# Substitutions in a minibinder against an ArsR family regulator

The target is an ArsR family transcriptional regulator from Sulfolobaceae.

Target sequence: MNNKLREKIIEILKNRDMTSEEIMKEILKTSTEFSPMEFRETLADLVREGIIEKYPVYENKKFYFKLKKNFVPQF

Starting binder sequence: SKALKEELAEDAKIFEKHATPKERKFVREMAKIVRKKGISRAKAMLELKQKLLKKYGLPEDSDFTDEYVEYLLRQQ

A model of the two together, with the target as the first chain:
Amino acid sequence: MNNKLREKIIEILKNRDMTSEEIMKEILKTSTEFSPMEFRETLADLVREGIIEKYPVYENKKFYFKLKKNFVPQF
Amino acid sequence: SKALKEELAEDAKIFEKHATPKERKFVREMAKIVRKKGISRAKAMLELKQKLLKKYGLPEDSDFTDEYVEYLLRQQ
């Protein structure tokens, strides 16, 4: 498991929902090296753990990822 | 992983339903080159994608194609 990649994905998704390509491009700005396989497995792990959500937008032919709320959101 | 393989198979149905002929040619060639050259770095994969999208006259943000290329690479 690549914890560095995991943490970067979560941090990036705090800003807005993104496609996998948008996430990948943001991580690459930080000079982090990783394989496409590591990236896809990490996204899948985060979805399976319930930390992020994957949903399609058929009008754009895109899959988006969203950071899920896993805390008590009382204000 | 098994969960990722199942996720990609579901996403492949969406691609196969909506893909244009150009998109189909693109994903087949990209998977072929990635296999042949053993591309293992995300930056190199992205650079190849950009080159091939231009070759086929496709939008640079075609995300369904990424999912399908990954699906093809895992089919061995």

All structures and binding effects described here come from computation, and none has been measured.

## Phenylalanine in place of Met45

The predicted affinity conferred by phenylalanine in place of Met45 exceeds that of the starting design. Both side chains, on binder helix 3, rest against target Pro36, and binder Glu67 now also packs against target Arg40. A flat, rigid ring may cover proline better than flexible methionine does. This mutant becomes the current lead.

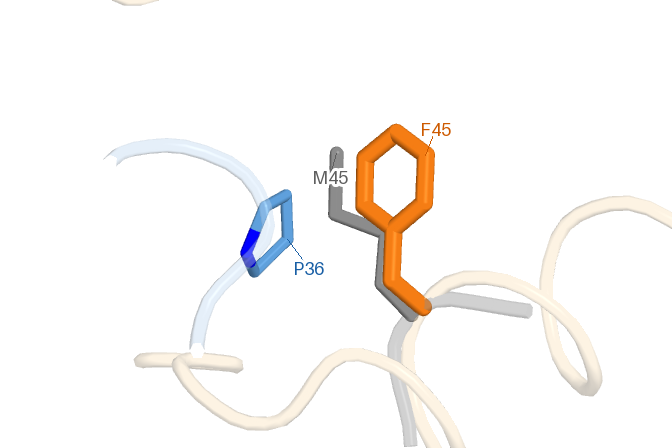
Phenylalanine (orange) in place of Met45 (gray), with target Pro36 (blue). In every panel, a dashed line is a polar contact in that particular model; only those that persist from model to model count as bonds in the text.

## Isoleucine in place of Leu4

Isoleucine in place of Leu4 is modelled as an affinity-neutral change. Either isomer on binder helix 1 lies against target Arg40 and Glu41, so the branching seems unimportant. Leu4 stays.

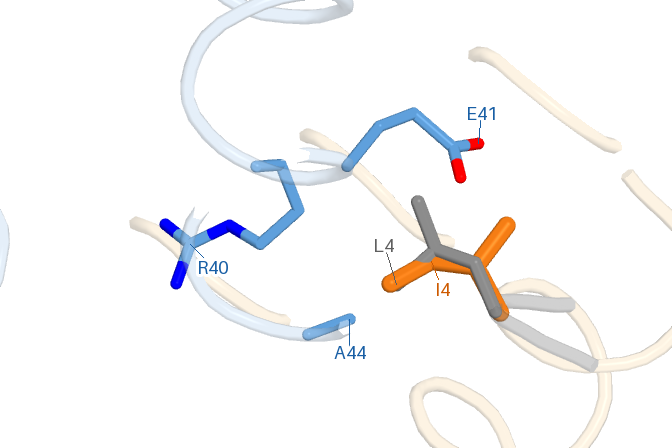
Isoleucine in place of Leu4, with target Arg40, Glu41 and Ala44.

## Valine in place of Ile14

Note: valine in place of Ile14 is expected to leave the strength of the complex unchanged. The shorter helix 1 side chain loses steady contact with target Tyr58 and Phe63, suggesting that this packing contributes little. Ile14 is retained.

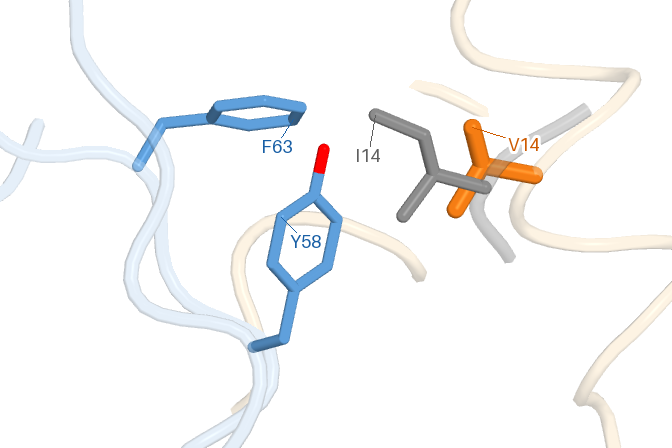
Valine in place of Ile14, with target Tyr58 and Phe63.

## Tryptophan in place of Phe64, leucine in place of Asp66

With these two helix 4 substitutions, the binder likely ranks above the current lead. Trp64 keeps the backbone hydrogen bond to target Lys61 and the packing against target Lys61, Lys62 and Phe63, and also reaches target Tyr58. Leu66 packs against target Glu21, where aspartate placed a like charge. Binder Leu46, Lys49 and Gln50 gain contacts with that glutamate too.

The larger ring, relief of repulsion, or both could be responsible. Both substitutions are carried forward.

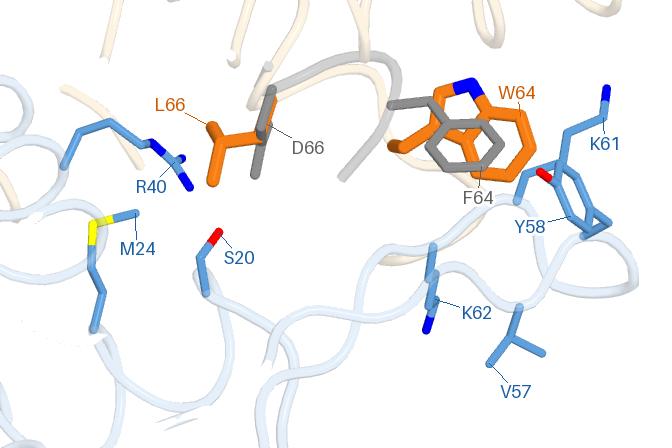
Tryptophan in place of Phe64 and leucine in place of Asp66, with target residues including Ser20, Tyr58, Lys61 and Lys62.

## Tryptophan in place of Glu7

The mutant with tryptophan in place of Glu7 is predicted to bind about as well as the current lead. This helix 1 position trades a salt bridge to target Lys54 for packing against target Ala44, Lys54 and Phe65. The added surface may just offset the lost charge pair. Glu7 stays.

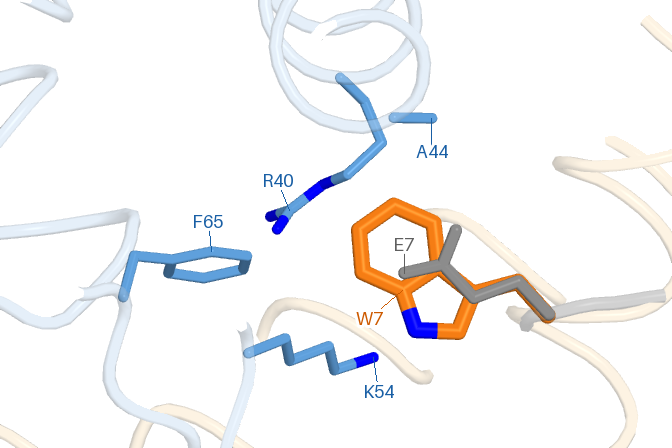
Tryptophan in place of Glu7, with target Ala44, Lys54 and Phe65.

## Methionine in place of Phe45, isoleucine in place of Leu46

The computed affinity conferred by this helix 3 pair trails that of the current lead. Met45 still meets target Pro36, but Ile46 leaves target Glu21 and Met24 for Lys25, and binder Gln50 loses its hydrogen bond to target Glu21. Undoing the earlier gain at position 45 probably contributes, while isoleucine's share is unresolved. Neither is kept.

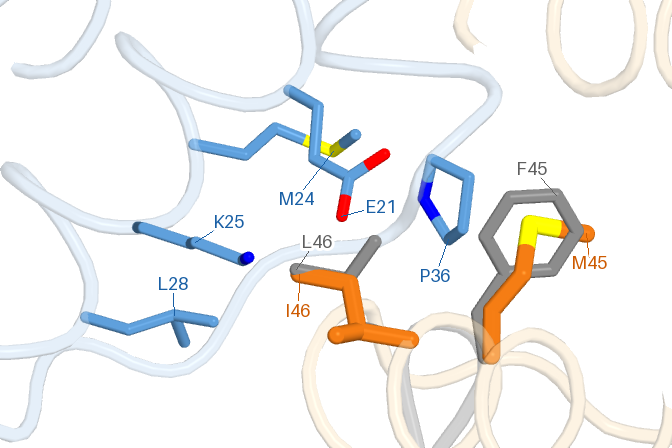
Methionine in place of Phe45 and isoleucine in place of Leu46, with target Glu21, Met24, Lys25 and Pro36.

## Phenylalanine in place of Glu70

In the modelled complex, phenylalanine in place of Glu70 is an affinity-enhancing change. The helix 4 glutamate packs only against target Arg40, whereas the ring also reaches target Met24, Pro36 and Met37. This largely nonpolar patch plausibly suits an aromatic better than a carboxylate. Elsewhere, binder Glu7 gains a salt bridge to target Arg40, and some packing shifts, with binder Trp64 leaving target Tyr58. The mutant becomes the current lead.

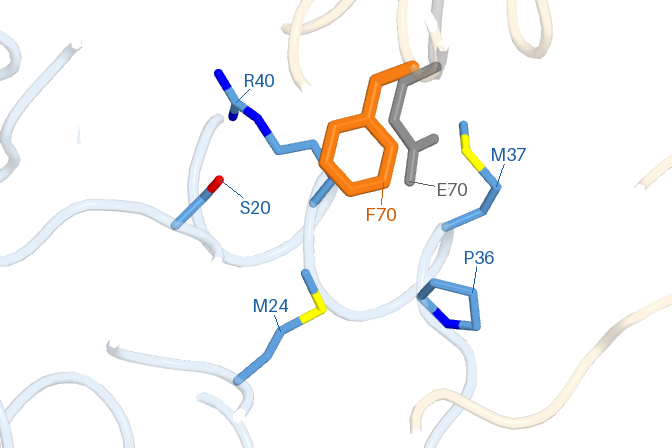
Phenylalanine in place of Glu70, with target Met24, Pro36, Met37 and Arg40.

## Aspartate in place of Glu7

Note: aspartate in place of Glu7 is expected to neither strengthen nor weaken the complex. The shorter acid still forms salt bridges with target Arg40 and Lys54, so either length appears to serve. New packing against target Ala44 brings no evident net benefit, and Glu7 remains.

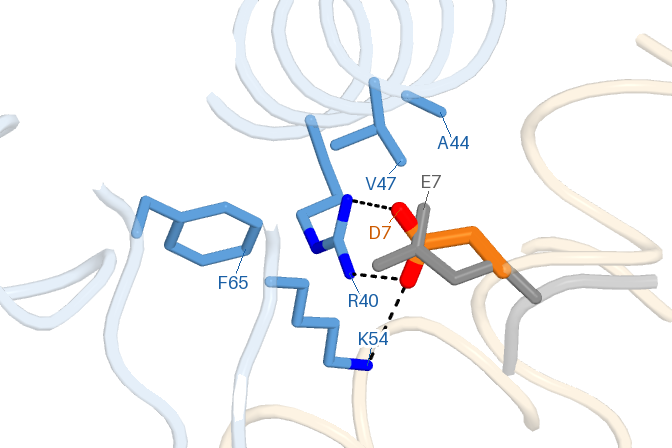
Aspartate in place of Glu7, with target Arg40, Ala44 and Lys54.

## Threonine in place of Arg41

With threonine in place of Arg41, the binder likely ranks alongside the current lead. This loop residue gives up its salt bridge to target Glu33 and only grazes the surface. Water may compete well for that charge pair, making it cheap to lose. Arg41 stays.

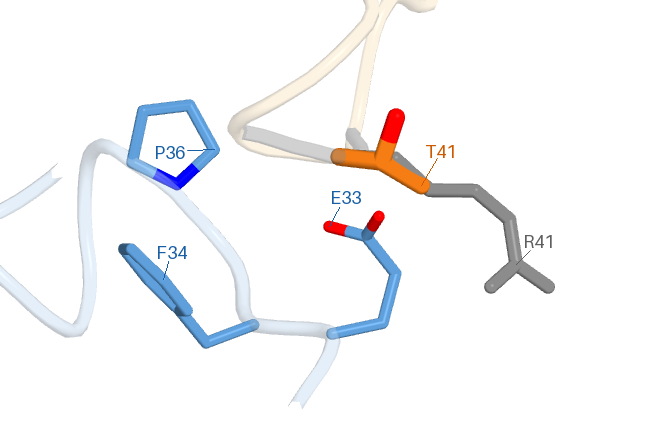
Threonine in place of Arg41, with target Glu33, Phe34 and Pro36.

## Tyrosine in place of Leu66

Tyrosine in place of Leu66 makes a weaker predicted binder than the current lead. The ring adds target Ser20 to the existing Glu21 contact, but binder Glu67 loses its salt bridge to target Lys54, and binder Phe70 leaves target Met24. The extra bulk may unsettle these helix 4 neighbours. Leu66 is retained.

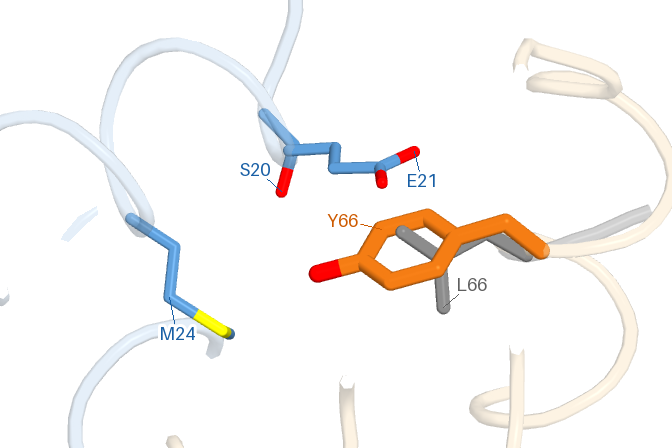
Tyrosine in place of Leu66, with target Ser20, Glu21 and Met24.

## Glycine in place of Ser40

The predicted affinity with glycine in place of Ser40 roughly equals that of the current lead. Either loop residue merely brushes target Phe34, Ser35 and Pro36. Target Glu33 exchanges its salt bridge with binder Arg41 for backbone hydrogen bonds from binder Ala42 and Lys43, perhaps an even trade. Ser40 stays.

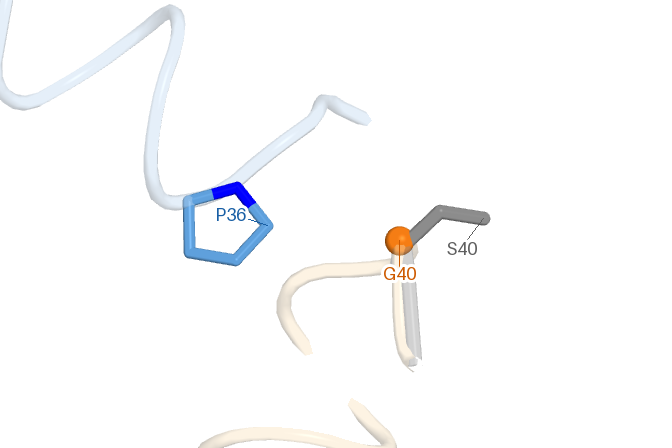
Glycine in place of Ser40, with target Pro36.

## Glutamate in place of Ile14

Glutamate in place of Ile14 is computed to be affinity-neutral. Packing against target Tyr58 fades to a glancing contact. As with valine, the result suggests that position 14 carries little of the binding. The substitution is not adopted.

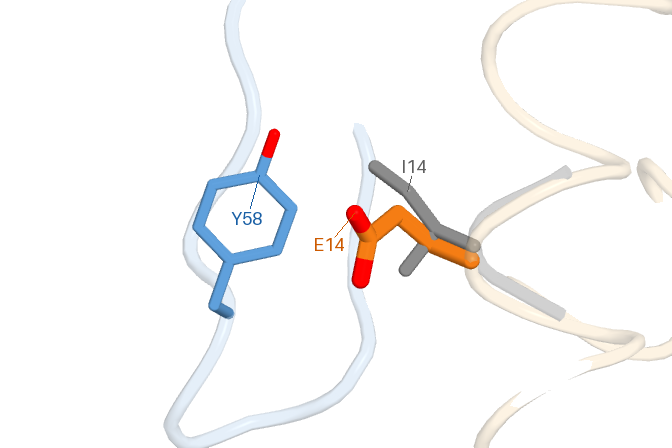
Glutamate in place of Ile14, with target Tyr58.

## Leucine in place of Ala42, glycine in place of Asp63

Note: these substitutions together are expected to weaken the complex. Leu42, on helix 3, keeps alanine's contacts with target Leu28 and Phe34 and adds target Met24, Ile27, Ser35, Pro36 and Phe39. Gly63, on helix 4, gives up packing against target Thr19 and Lys62 and a hydrogen bond to the backbone of target Phe63. Salt bridges from binder Glu23 and Arg41 also disappear.

These losses, with glycine's low helix propensity, may outweigh the new packing, but neither substitution is isolated. The current lead stands.

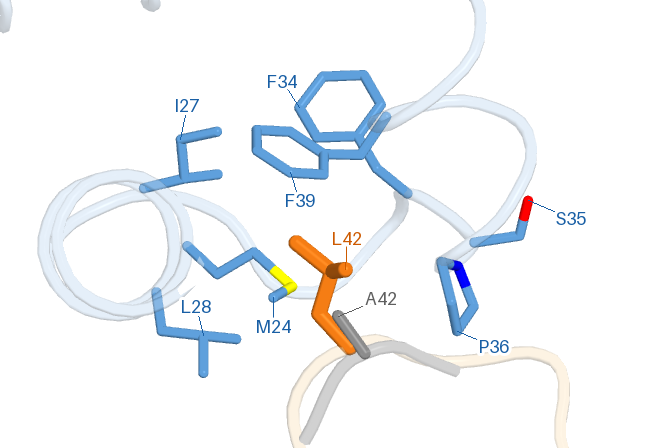
Leucine in place of Ala42, with target Met24, Ile27, Leu28, Phe34 and Phe39.

## Arginine in place of Glu60, tyrosine in place of Leu66

With this pair, the binder likely ranks below the current lead. Loop position 60 hardly engages the target with either side chain. Tyr66 hydrogen-bonds to target Ser20 and reaches target Met24, yet binder Glu67 and Phe70 again lose target Lys54 and Met24, respectively. The resemblance to the single mutant points to tyrosine as the probable cause. Neither is kept.

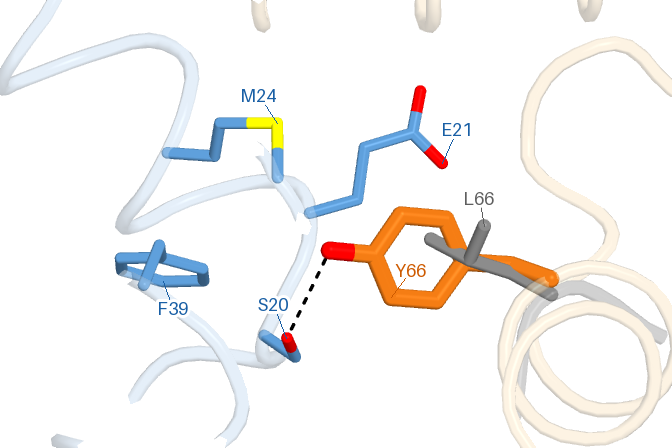
Tyrosine in place of Leu66, with target Ser20, Glu21, Met24 and Phe39.

## Threonine in place of Arg41, leucine in place of Ala42

This double mutant is predicted to be as effective a binder as the current lead. Thr41 drops the salt bridge to target Glu33, while Leu42 spreads onto target Met24, Ile27, Ser35 and Pro36. Since threonine alone is neutral, leucine's wider contact seems to add little. Neither is carried forward.

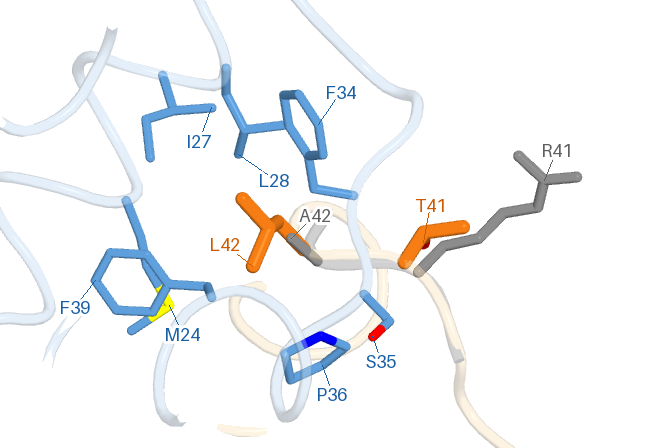
Threonine in place of Arg41 and leucine in place of Ala42, with target Met24, Ile27, Leu28 and Phe34.

## Alanine in place of Arg41, valine in place of Phe70

The modelled affinity conferred by this pair falls short of the current lead's. Ala41 loses target Glu33. Val70 holds target Met37 and Arg40 but no longer reaches Met24 or Pro36, and the bridge from binder Glu67 to target Lys54 breaks. Because Arg41 is replaceable in other mutants, the missing ring is the likelier cause. Both substitutions are dropped.

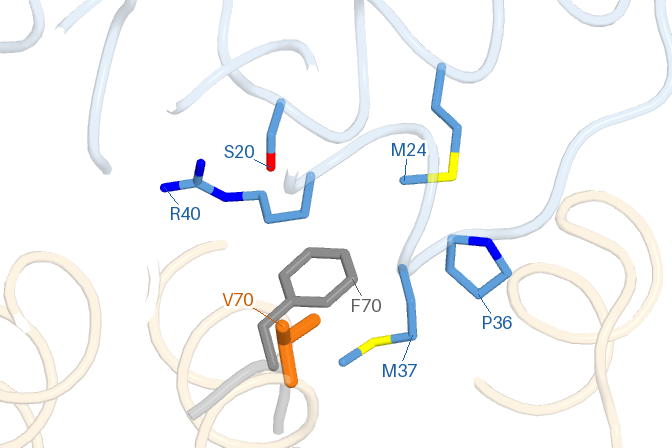
Valine in place of Phe70, with target Met24, Pro36, Met37 and Arg40.

## Phenylalanine in place of Leu4

Phenylalanine in place of Leu4 is an affinity-neutral change in the predicted complex. The ring keeps leucine's contacts and adds target Met37, while target Glu41 loses a hydrogen bond from binder Ser1 and a salt bridge from binder Arg74. These effects may cancel. Leu4 stays.

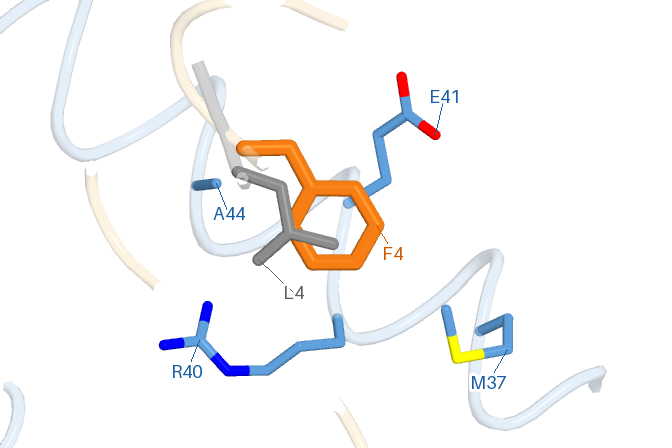
Phenylalanine in place of Leu4, with target Met37, Arg40, Glu41 and Ala44.

## Asparagine in place of Arg41

Note: asparagine in place of Arg41 is expected to leave binding about the same. The uncharged amide only skims target Glu33, Phe34 and Pro36, again suggesting that this loop's salt bridge is dispensable. Arg41 remains.

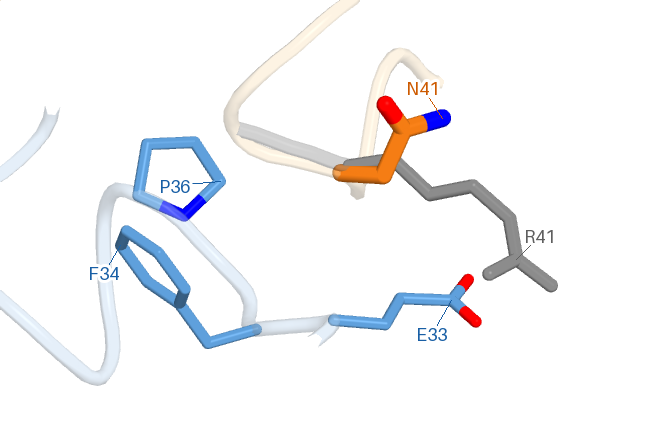
Asparagine in place of Arg41, with target Glu33, Phe34 and Pro36.

## Serine in place of Asp11, glycine in place of Asp63

With both substitutions, the binder likely ranks level with the current lead. Ser11, on helix 1, replaces a salt bridge to target Lys54 with a hydrogen bond and still lies against target Phe63. Gly63 again sheds aspartate's contacts. The contacts do not explain why glycine is tolerated here but not alongside Leu42. Neither substitution is adopted.

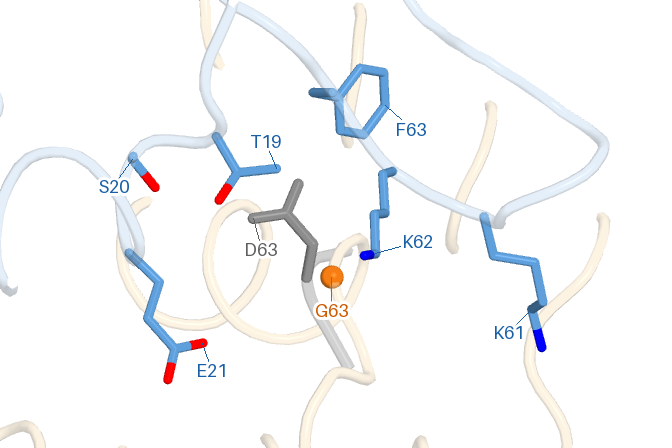
Glycine in place of Asp63, with target Thr19, Lys61, Lys62 and Phe63.

## The resulting design

The best design carries phenylalanine in place of Met45, tryptophan in place of Phe64, leucine in place of Asp66 and phenylalanine in place of Glu70. It is predicted to bind far better than the starting design, and its interface is modelled with confidence.

Final binder sequence: SKALKEELAEDAKIFEKHATPKERKFVREMAKIVRKKGISRAKAFLELKQKLLKKYGLPEDSDWTLEYVFYLLRQQ

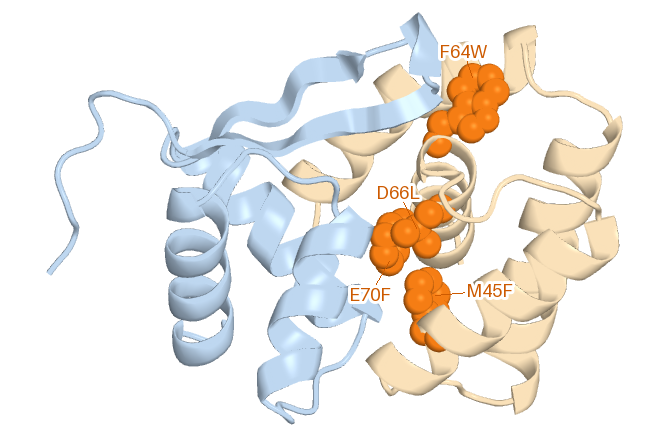
The final complex, with the target pale blue, the binder pale orange and the substituted side chains as orange spheres.

## What this target wants from a binder

The predictions favor phenylalanine at binder positions 45 and 70, the first against target Pro36 and the second across target Met24, Pro36, Met37 and Arg40. They also favor, as a pair, tryptophan at 64 against target Lys61 and Phe63, and a medium-sized nonpolar residue at 66 instead of an acid beside target Glu21. The favored design keeps Leu46 against target Glu21 and Met24, and Glu67 paired with target Arg40 and Lys54. Every mutant that loses the Glu67 bridge to target Lys54 ranks lower, though its role is never isolated.

Binder positions 4, 7, 14, 40 and 41 tolerate the single substitutions tried, without predicted gain, so added contact alone is a poor guide. The predictions disfavor tyrosine at 66, the mutants that remove the ring at 45 or 70, and leucine at 42 combined with glycine at 63.